A phenylalanine at the end of a helix, with a glutamate beside it, marked the site on large ribosomal subunit protein uL23 from Acidithiobacillus ferrooxidans. The binder was an antibody Fv. All structures and effects came from comparing computer predictions, and none was measured.

Target sequence: MNAERKYLVLLAPVISEKSTMVQQQANQFVFKVARDATKREIRSAVEKLFEVQVLSVQTCNYLGKEKRVGRHVGRRSSWKKAYVRLAEGSSIDYGVA

Starting design: VH: EVQLQQSGPGLVKPSQTLSLTCAISGDSVSNTENRWNWIRQSPSRGLEWLGRTMYIGQWYNDYAVSVKSRITINPDTSKNQFSLQLNSVTPEDTAVYYCARASLREDSDYSSTPFDVWGQGTMVTVSS VL: QAVVTQPASVSGSPGQSITISCTGTSSDVRLMDYVSWYQQHPGKAPKLIIYEATKRASGISYRFSGSKSGNTASLTISGLQAEDEANYYCSSGRGRVSFGGGTKVTVL

Backbone model:
Amino acid sequence: MNAERKYLVLLAPVISEKSTMVQQQANQFVFKVARDATKREIRSAVEKLFEVQVLSVQTCNYLGKEKRVGRHVGRRSSWKKAYVRLAEGSSIDYGVA
Amino acid sequence: EVQLQQSGPGLVKPSQTLSLTCAISGDSVSNTENRWNWIRQSPSRGLEWLGRTMYIGQWYNDYAVSVKSRITINPDTSKNQFSLQLNSVTPEDTAVYYCARASLREDSDYSSTPFDVWGQGTMVTVSS
Amino acid sequence: QAVVTQPASVSGSPGQSITISCTGTSSDVRLMDYVSWYQQHPGKAPKLIIYEATKRASGISYRFSGSKSGNTASLTISGLQAEDEANYYCSSGRGRVSFGGGTKVTVL
Repeated sequence: MNAERKYLVLLAPVISEKSTMVQQQANQFVFKVARDATKREIRSAVEKLFEVQVLSVQTCNYLGKEKRVGRHVGRRSSWKKAYVRLAEGSSIDYGVA
Repeated sequence: EVQLQQSGPGLVKPSQTLSLTCAISGDSVSNTENRWNWIRQSPSRGLEWLGRTMYIGQWYNDYAVSVKSRITINPDTSKNQFSLQLNSVTPEDTAVYYCARASLREDSDYSSTPFDVWGQGTMVTVSS
Repeated sequence: QAVVTQPASVSGSPGQSITISCTGTSSDVRLMDYVSWYQQHPGKAPKLIIYEATKRASGISYRFSGSKSGNTASLTISGLQAEDEANYYCSSGRGRVSFGGGTKVTVL
């Protein structure tokens, strides 16, 4: 995986009540990732960028919402959610500036 | 050439907050390939990594377990600096404090981030 | 986080070679692939000498070399000179690094 690809794979953290619970219970961190990202790419990007050991990656695909403009029907981008479980002793802290 | 210049008071009273600043020249605090670290050195504990801040599409922090409840590291992109705040200090926090750059290296499946640029050091004494 | 150990001191005469060991306590010997070595003269900040166990940092003399075998990394200084008298620290791990206790090198 090239250097630029790893920055394109991880788009944003997903912060919600549900994601906070899995972080506390299972050291699992949730990211919005590129739709075409593979589990291997997600693992590699997280391990390289955060310098942590990843135990597992699970993904969910989400279909973009349907959007209507006049008589035309379009669709917002699909996106993928990744659940990344880290080894004990590793963590990712979402910074607050 | 990248240089790190530290500033901040060298004497702090117990229970107060230690605050230091590291100014960066020749590089950007928001450079996605770099990690911005604080490390301290004392006779009793030697060199000790405290934490880092890094920009990966947004800001992330990583703190040593030993200080996680007391430490904050903040970037300041407008001044091209990053800071250390360590709350509730005791005499055991007396040390020389260094800021350091670690550059992400991309030549295998695993990146390495050695501390390749260091600030000059700030002696901080925690005493009444 | 691997804890690493170093000898407290090593000495040698000018022109000799000396070796400083850095031994990890973790069963995962791959952590020794990320050992870095730092030189520190009194009153100065540490200076990166070796990273990834064997790679010399930019501008570092070829008299400094790093090696690794199993759970031990080593820094070798050949052609020992007076300016090599300093403290030397190894570090292991990625991101969350652990430093050794340091080795004082004395040039006799």

Binder residues are labelled heavy or light and numbered sequentially along each chain. In the starting model, the phenylalanine, target F50, lay against heavy M54, I56 and Y60 of CDR-H2. The glutamate, target E51, met heavy R52, heavy T113 and light R94.

The first variant carried heavy Q58→E/S112→T. The glutamine had rested on target P13, and the CDR-H3 serine had grazed target E51. The pair ranked worse than the start. Both replacements kept those contacts, but heavy E106 lost its salt bridges to target K6 and K48, which may have outweighed new bonds from heavy R35 and T113 to target E51.

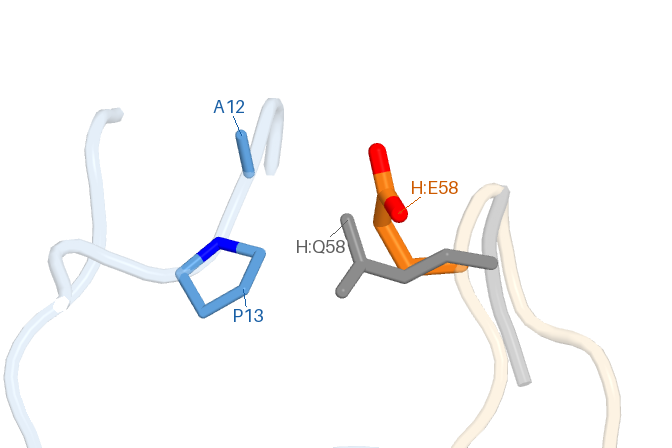
Heavy Q58→E near target A12 and P13, with the old side chain gray, the new one orange and target residues blue. Only one of the repeated predictions is pictured each time, with dashes for its possible hydrogen bonds; the text goes by what most predictions agree on, which may be fewer bonds.

Heavy I56→Y/Y60→V altered the isoleucine lying against target Y7, L49 and F50 and the tyrosine covering target F50, I92 and Y94. The result was a large predicted loss, and the binder could not be placed reliably. Crowding at heavy 56 or removal of the ring at heavy 60 could each have spoiled the fit around target F50.

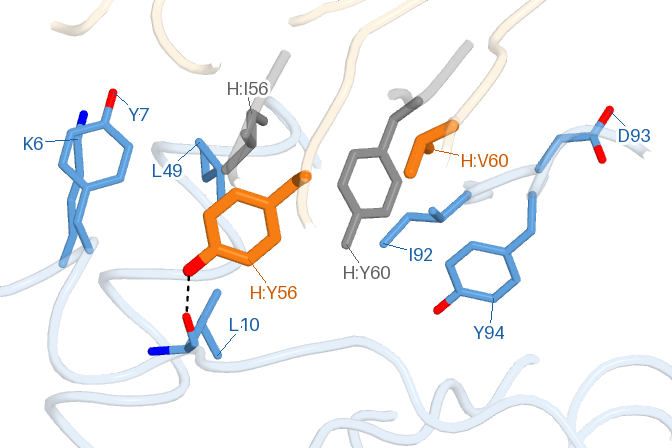
Heavy I56→Y/Y60→V with target K6, Y7, L10, L49 and I92 to Y94.

Heavy W59→S/L104→Q was combined with light R94→H. The tryptophan had paired its backbone with target G95, the leucine had skimmed target K6, Y7, K48 and L49, and the arginine had bonded to the target E47 backbone while leaning on E51. This variant underperformed in silico. Heavy Q104 gained hydrogen bonds to target K6 and K48, but the bonds to G95 and E47 disappeared, as did the bridge from heavy E106 to target K48. The exchange was apparently a poor one.

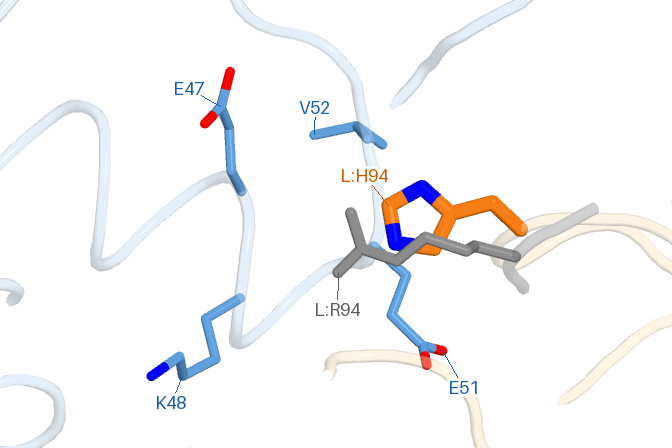
Light R94→H beside target E47, K48, E51 and V52.

Heavy Y60→D/E106→S replaced the ring on target F50, I92 and Y94 and the glutamate bridging target K6 and K48. It was predicted to impair binding severely, leaving no dependable model of the complex. Burying a carboxylate among hydrophobic residues was a likely cost, although losing the salt bridges may have contributed.

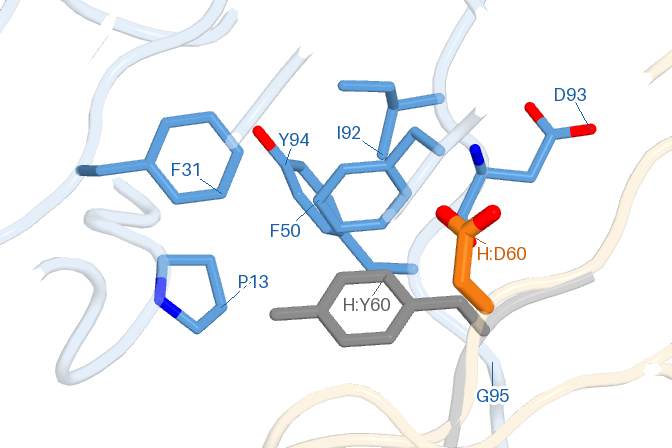
Heavy Y60→D, overlaid on the earlier pose, among target P13, F31, F50, I92 and Y94.

In heavy G57→K/Y110→G, the original glycine had lacked a consistent partner, and the tyrosine had only brushed target E47 and K48. This variant ranked better and became the current lead. Heavy K57 hydrogen-bonded to the target Y7 backbone. Elsewhere, heavy Y60 reached target F31, heavy K68 bridged to target D93, and the heavy D107 backbone bonded to target K48. The lysine's reach or a more flexible CDR-H3 could account for the gain.

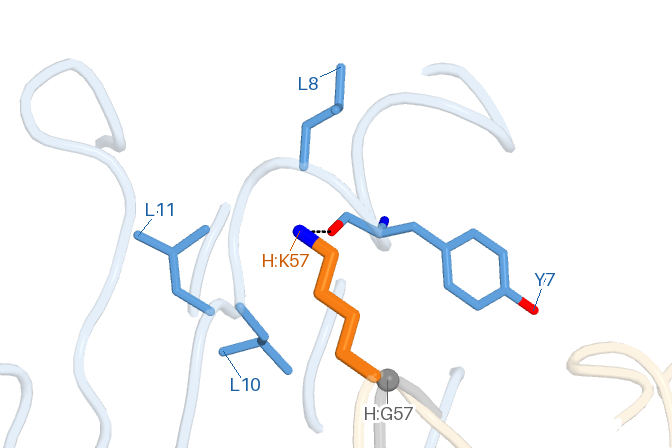
Heavy G57→K alongside target Y7, L8, L10 and L11.

Heavy K57→R/Y60→L exchanged the lysine bonded to target Y7 and the ring now contacting target F31, F50, I92 and Y94. It ranked far worse than the current lead. The arginine kept the bond and added contacts with target L10 and L11, but the leucine retained only F50 and Y94. An incompletely covered hydrophobic patch seemed the likelier cause.

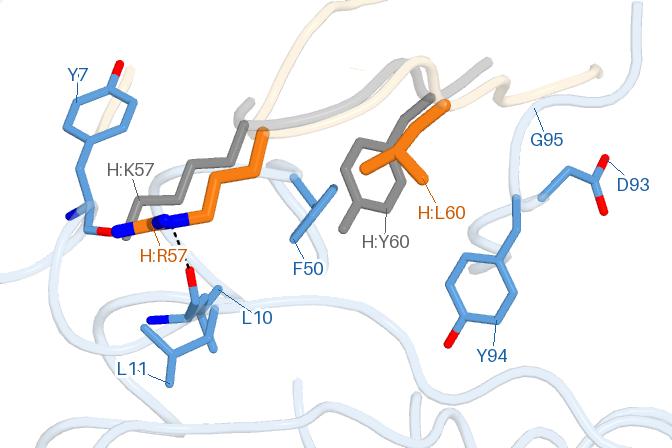
Heavy K57→R/Y60→L with target Y7, L10, L11, F50 and Y94.

Heavy Q58→D/Y60→F changed the same tyrosine together with the glutamine on target P13. It was predicted to improve binding, and both substitutions were carried forward. The aspartate stayed on target P13, while the phenylalanine kept all the tyrosine's partners and added P13. Some contacts with target Y7 and K48 lapsed elsewhere. A ring without a hydroxyl plausibly suited this nonpolar patch better, though its effect was not isolated.

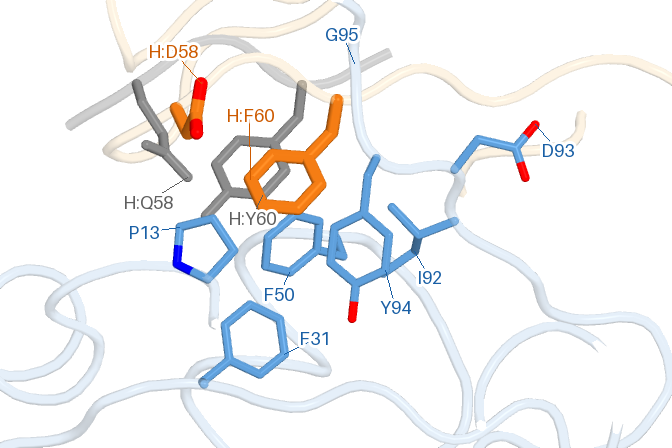
Heavy Q58→D/Y60→F against target P13, F31, F50, I92 and Y94.

Heavy R52→L/S111→T replaced an arginine that held the target F50 backbone and E51 side chain, and a serine bonded to the target K48 backbone. A large predicted loss followed. The leucine found no lasting partner, the threonine made only glancing contact, and light R94 released target E47. Leucine can supply neither charge nor side-chain hydrogen bonds, which probably mattered at this polar helix end.

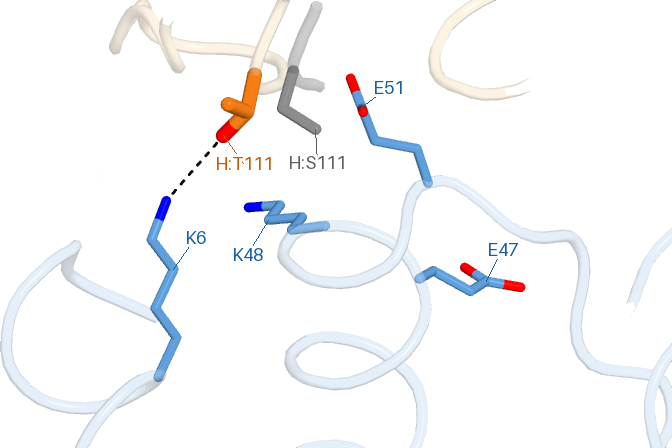
Heavy S111→T near target K6, E47, K48 and E51.

Heavy I56→D/S111→A involved the isoleucine on target L49 and F50 and, again, the serine on target K48. The pair was predicted to be very harmful, and its binding geometry remained uncertain. As with the earlier tyrosine, heavy 56 may have needed a compact nonpolar side chain, although the serine's hydroxyl was also gone.

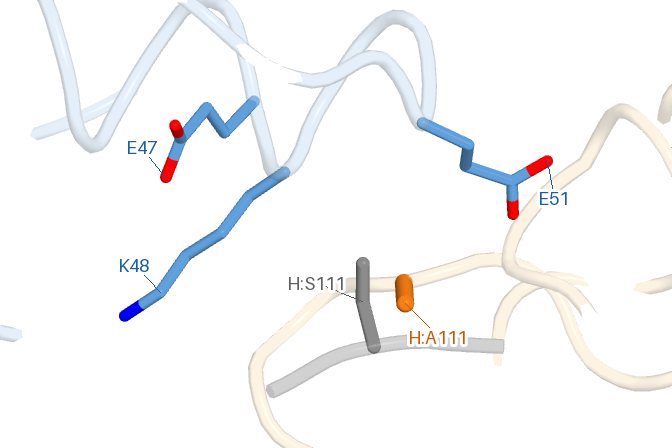
Heavy S111→A beside target E47, K48 and E51.

Heavy W59→D/F60→Y/S112→L changed the backbone partner of target G95, the ring in the hydrophobic patch and the serine at the edge of target E51. It underperformed badly in silico, giving no trustworthy arrangement to inspect. Because earlier leads had accommodated tyrosine at heavy 60, suspicion fell mainly on the other substitutions.

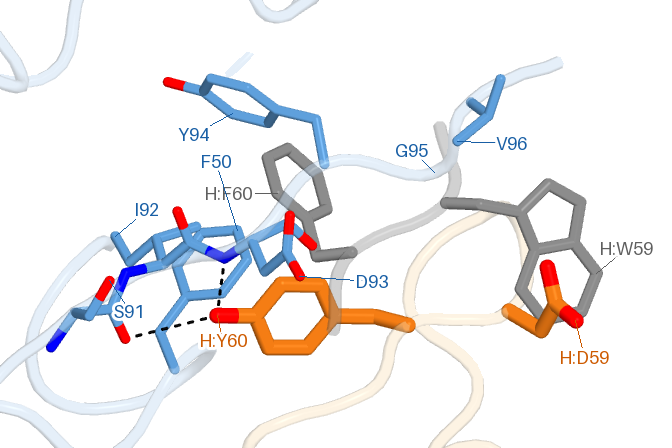
Heavy W59→D/F60→Y with target F50 and S91 to V96.

Heavy T113→N was paired with light R94→E. The threonine had hydrogen-bonded to target E51, and the arginine had contacted both E51 and the E47 backbone. The variant ranked far worse, and its placement was unresolved. Putting a negative charge beside target E51 probably caused repulsion, perhaps compounded by loss of the threonine's bonds.

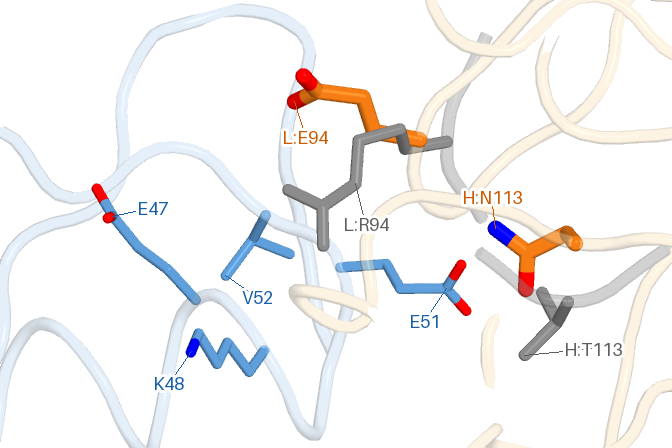
Heavy T113→N and light R94→E, overlaid on the earlier pose, near target E47, K48, E51 and V52.

In heavy R35→L/E106→V/S111→T, the original residues had engaged the target's L49 backbone, K6 side chain and K48 backbone, respectively. Predicted binding fell sharply. No reliable contacts could be read, but trading charged partners for nonpolar ones may have left polar groups on the target helices unsatisfied.

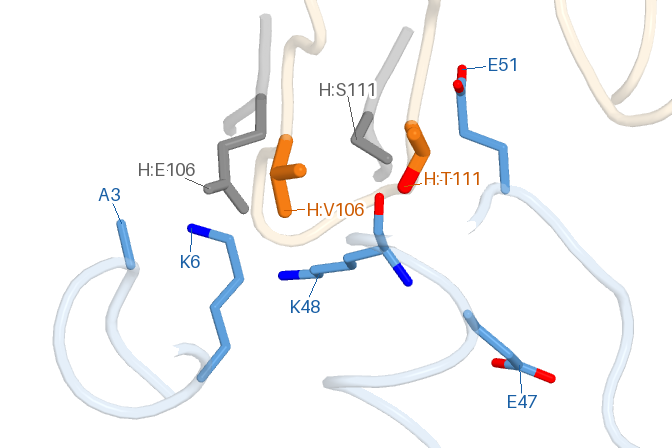
Heavy E106→V/S111→T, overlaid on the earlier pose, with target A3, K6, E47, K48 and E51.

Heavy N61→T/E106→D altered the backbone partner of target D93 and the glutamate bridging target K6. The pair was predicted to be harmless but offered no clear gain, so the current lead stayed. Threonine preserved the backbone bond, and aspartate bridged both target K6 and K48. Retaining the main-chain pairing and the negative charge apparently sufficed.

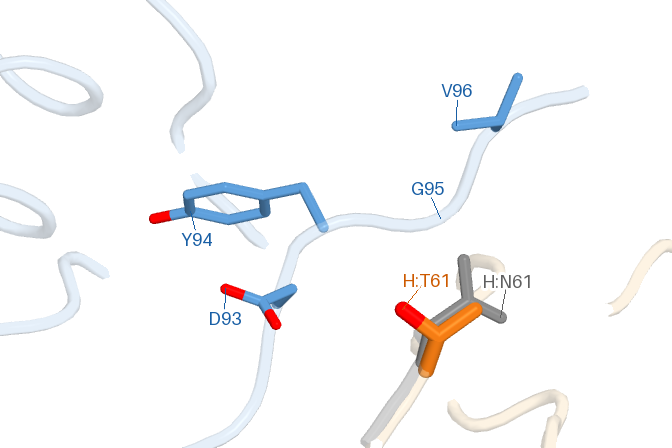
Heavy N61→T alongside target D93, Y94, G95 and V96.

Heavy N61→A came with light G95→L, replacing that same asparagine and a CDR-L3 glycine in faint contact with target E51. This brought a large predicted loss. Alanine still paired with target D93, whereas the leucine pressed on target V52 and Q53, and light R94 lost its hold on target E47 and E51. Added bulk or reduced backbone freedom at light 95 probably displaced the neighbouring arginine.

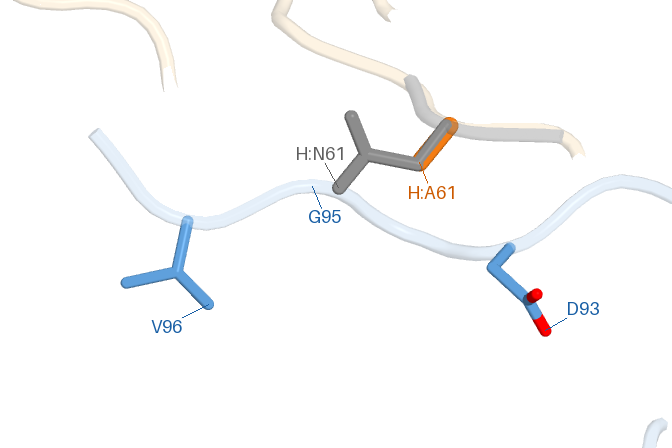
Heavy N61→A near target D93, G95 and V96.

In heavy M54→L/S103→Q/D107→L, the methionine had only brushed target F50 in the current lead, the serine had no regular partner, and the aspartate had grazed target K48. The variant outperformed the current lead in silico and replaced it. Heavy L54 settled on target F50, heavy L107 on target A3, E4 and Y7, and heavy L104 on target K48 and L49, while heavy Q103 remained unengaged. Broader nonpolar packing plausibly outweighed the hydrogen bonds lost by heavy S111 and T113.

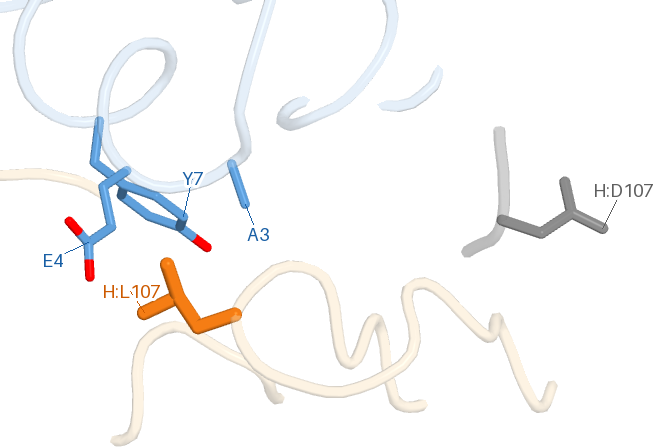
Heavy D107→L by target A3, E4 and Y7, with the old binder overlaid on the new pose.

That variant was the best overall and ranked far better than the start. It carried heavy M54→L/G57→K/Q58→D/Y60→F/S103→Q/D107→L/Y110→G, with the light chain unchanged.

Final design: VH: EVQLQQSGPGLVKPSQTLSLTCAISGDSVSNTENRWNWIRQSPSRGLEWLGRTLYIKDWFNDYAVSVKSRITINPDTSKNQFSLQLNSVTPEDTAVYYCARAQLRELSDGSSTPFDVWGQGTMVTVSS VL: QAVVTQPASVSGSPGQSITISCTGTSSDVRLMDYVSWYQQHPGKAPKLIIYEATKRASGISYRFSGSKSGNTASLTISGLQAEDEANYYCSSGRGRVSFGGGTKVTVL

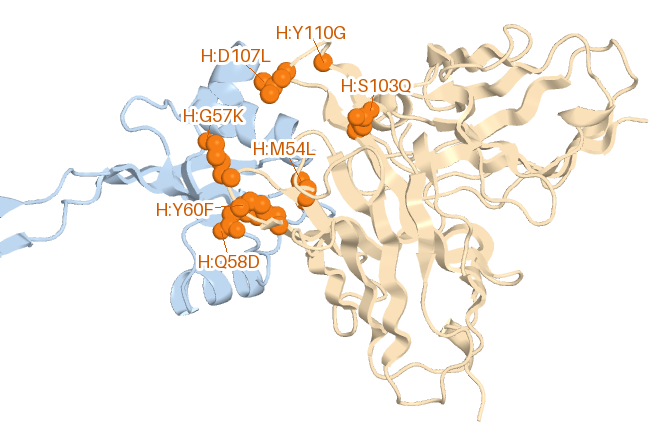
The final complex, with the target pale blue, the binder pale orange and side chains that differ from the start as orange spheres.

Overall, the predictions favored a hydrophobic cover for target F50: an aromatic ring at heavy 60, preferably phenylalanine reaching target P13, F31, I92 and Y94, flanked by aliphatic residues at heavy 54 and 56. Around it they favored a long hydrogen-bond donor at heavy 57, backbone pairing from heavy 59 and 61 to target G95 and D93, and leucine at heavy 107 against the target's N-terminal helix. The preferred charges were arginines at heavy 35, heavy 52 and light 94 around target E51 and the adjoining helix end, and an acid at heavy 106 facing target K6 and K48. Since substitutions came in groups, each preference remained an inference. The predictions argued against a nonaromatic residue at heavy 60, bulk or charge at heavy 56, small polar residues at heavy 59, a large side chain at light 95, and removing or reversing the positive charge around target E51.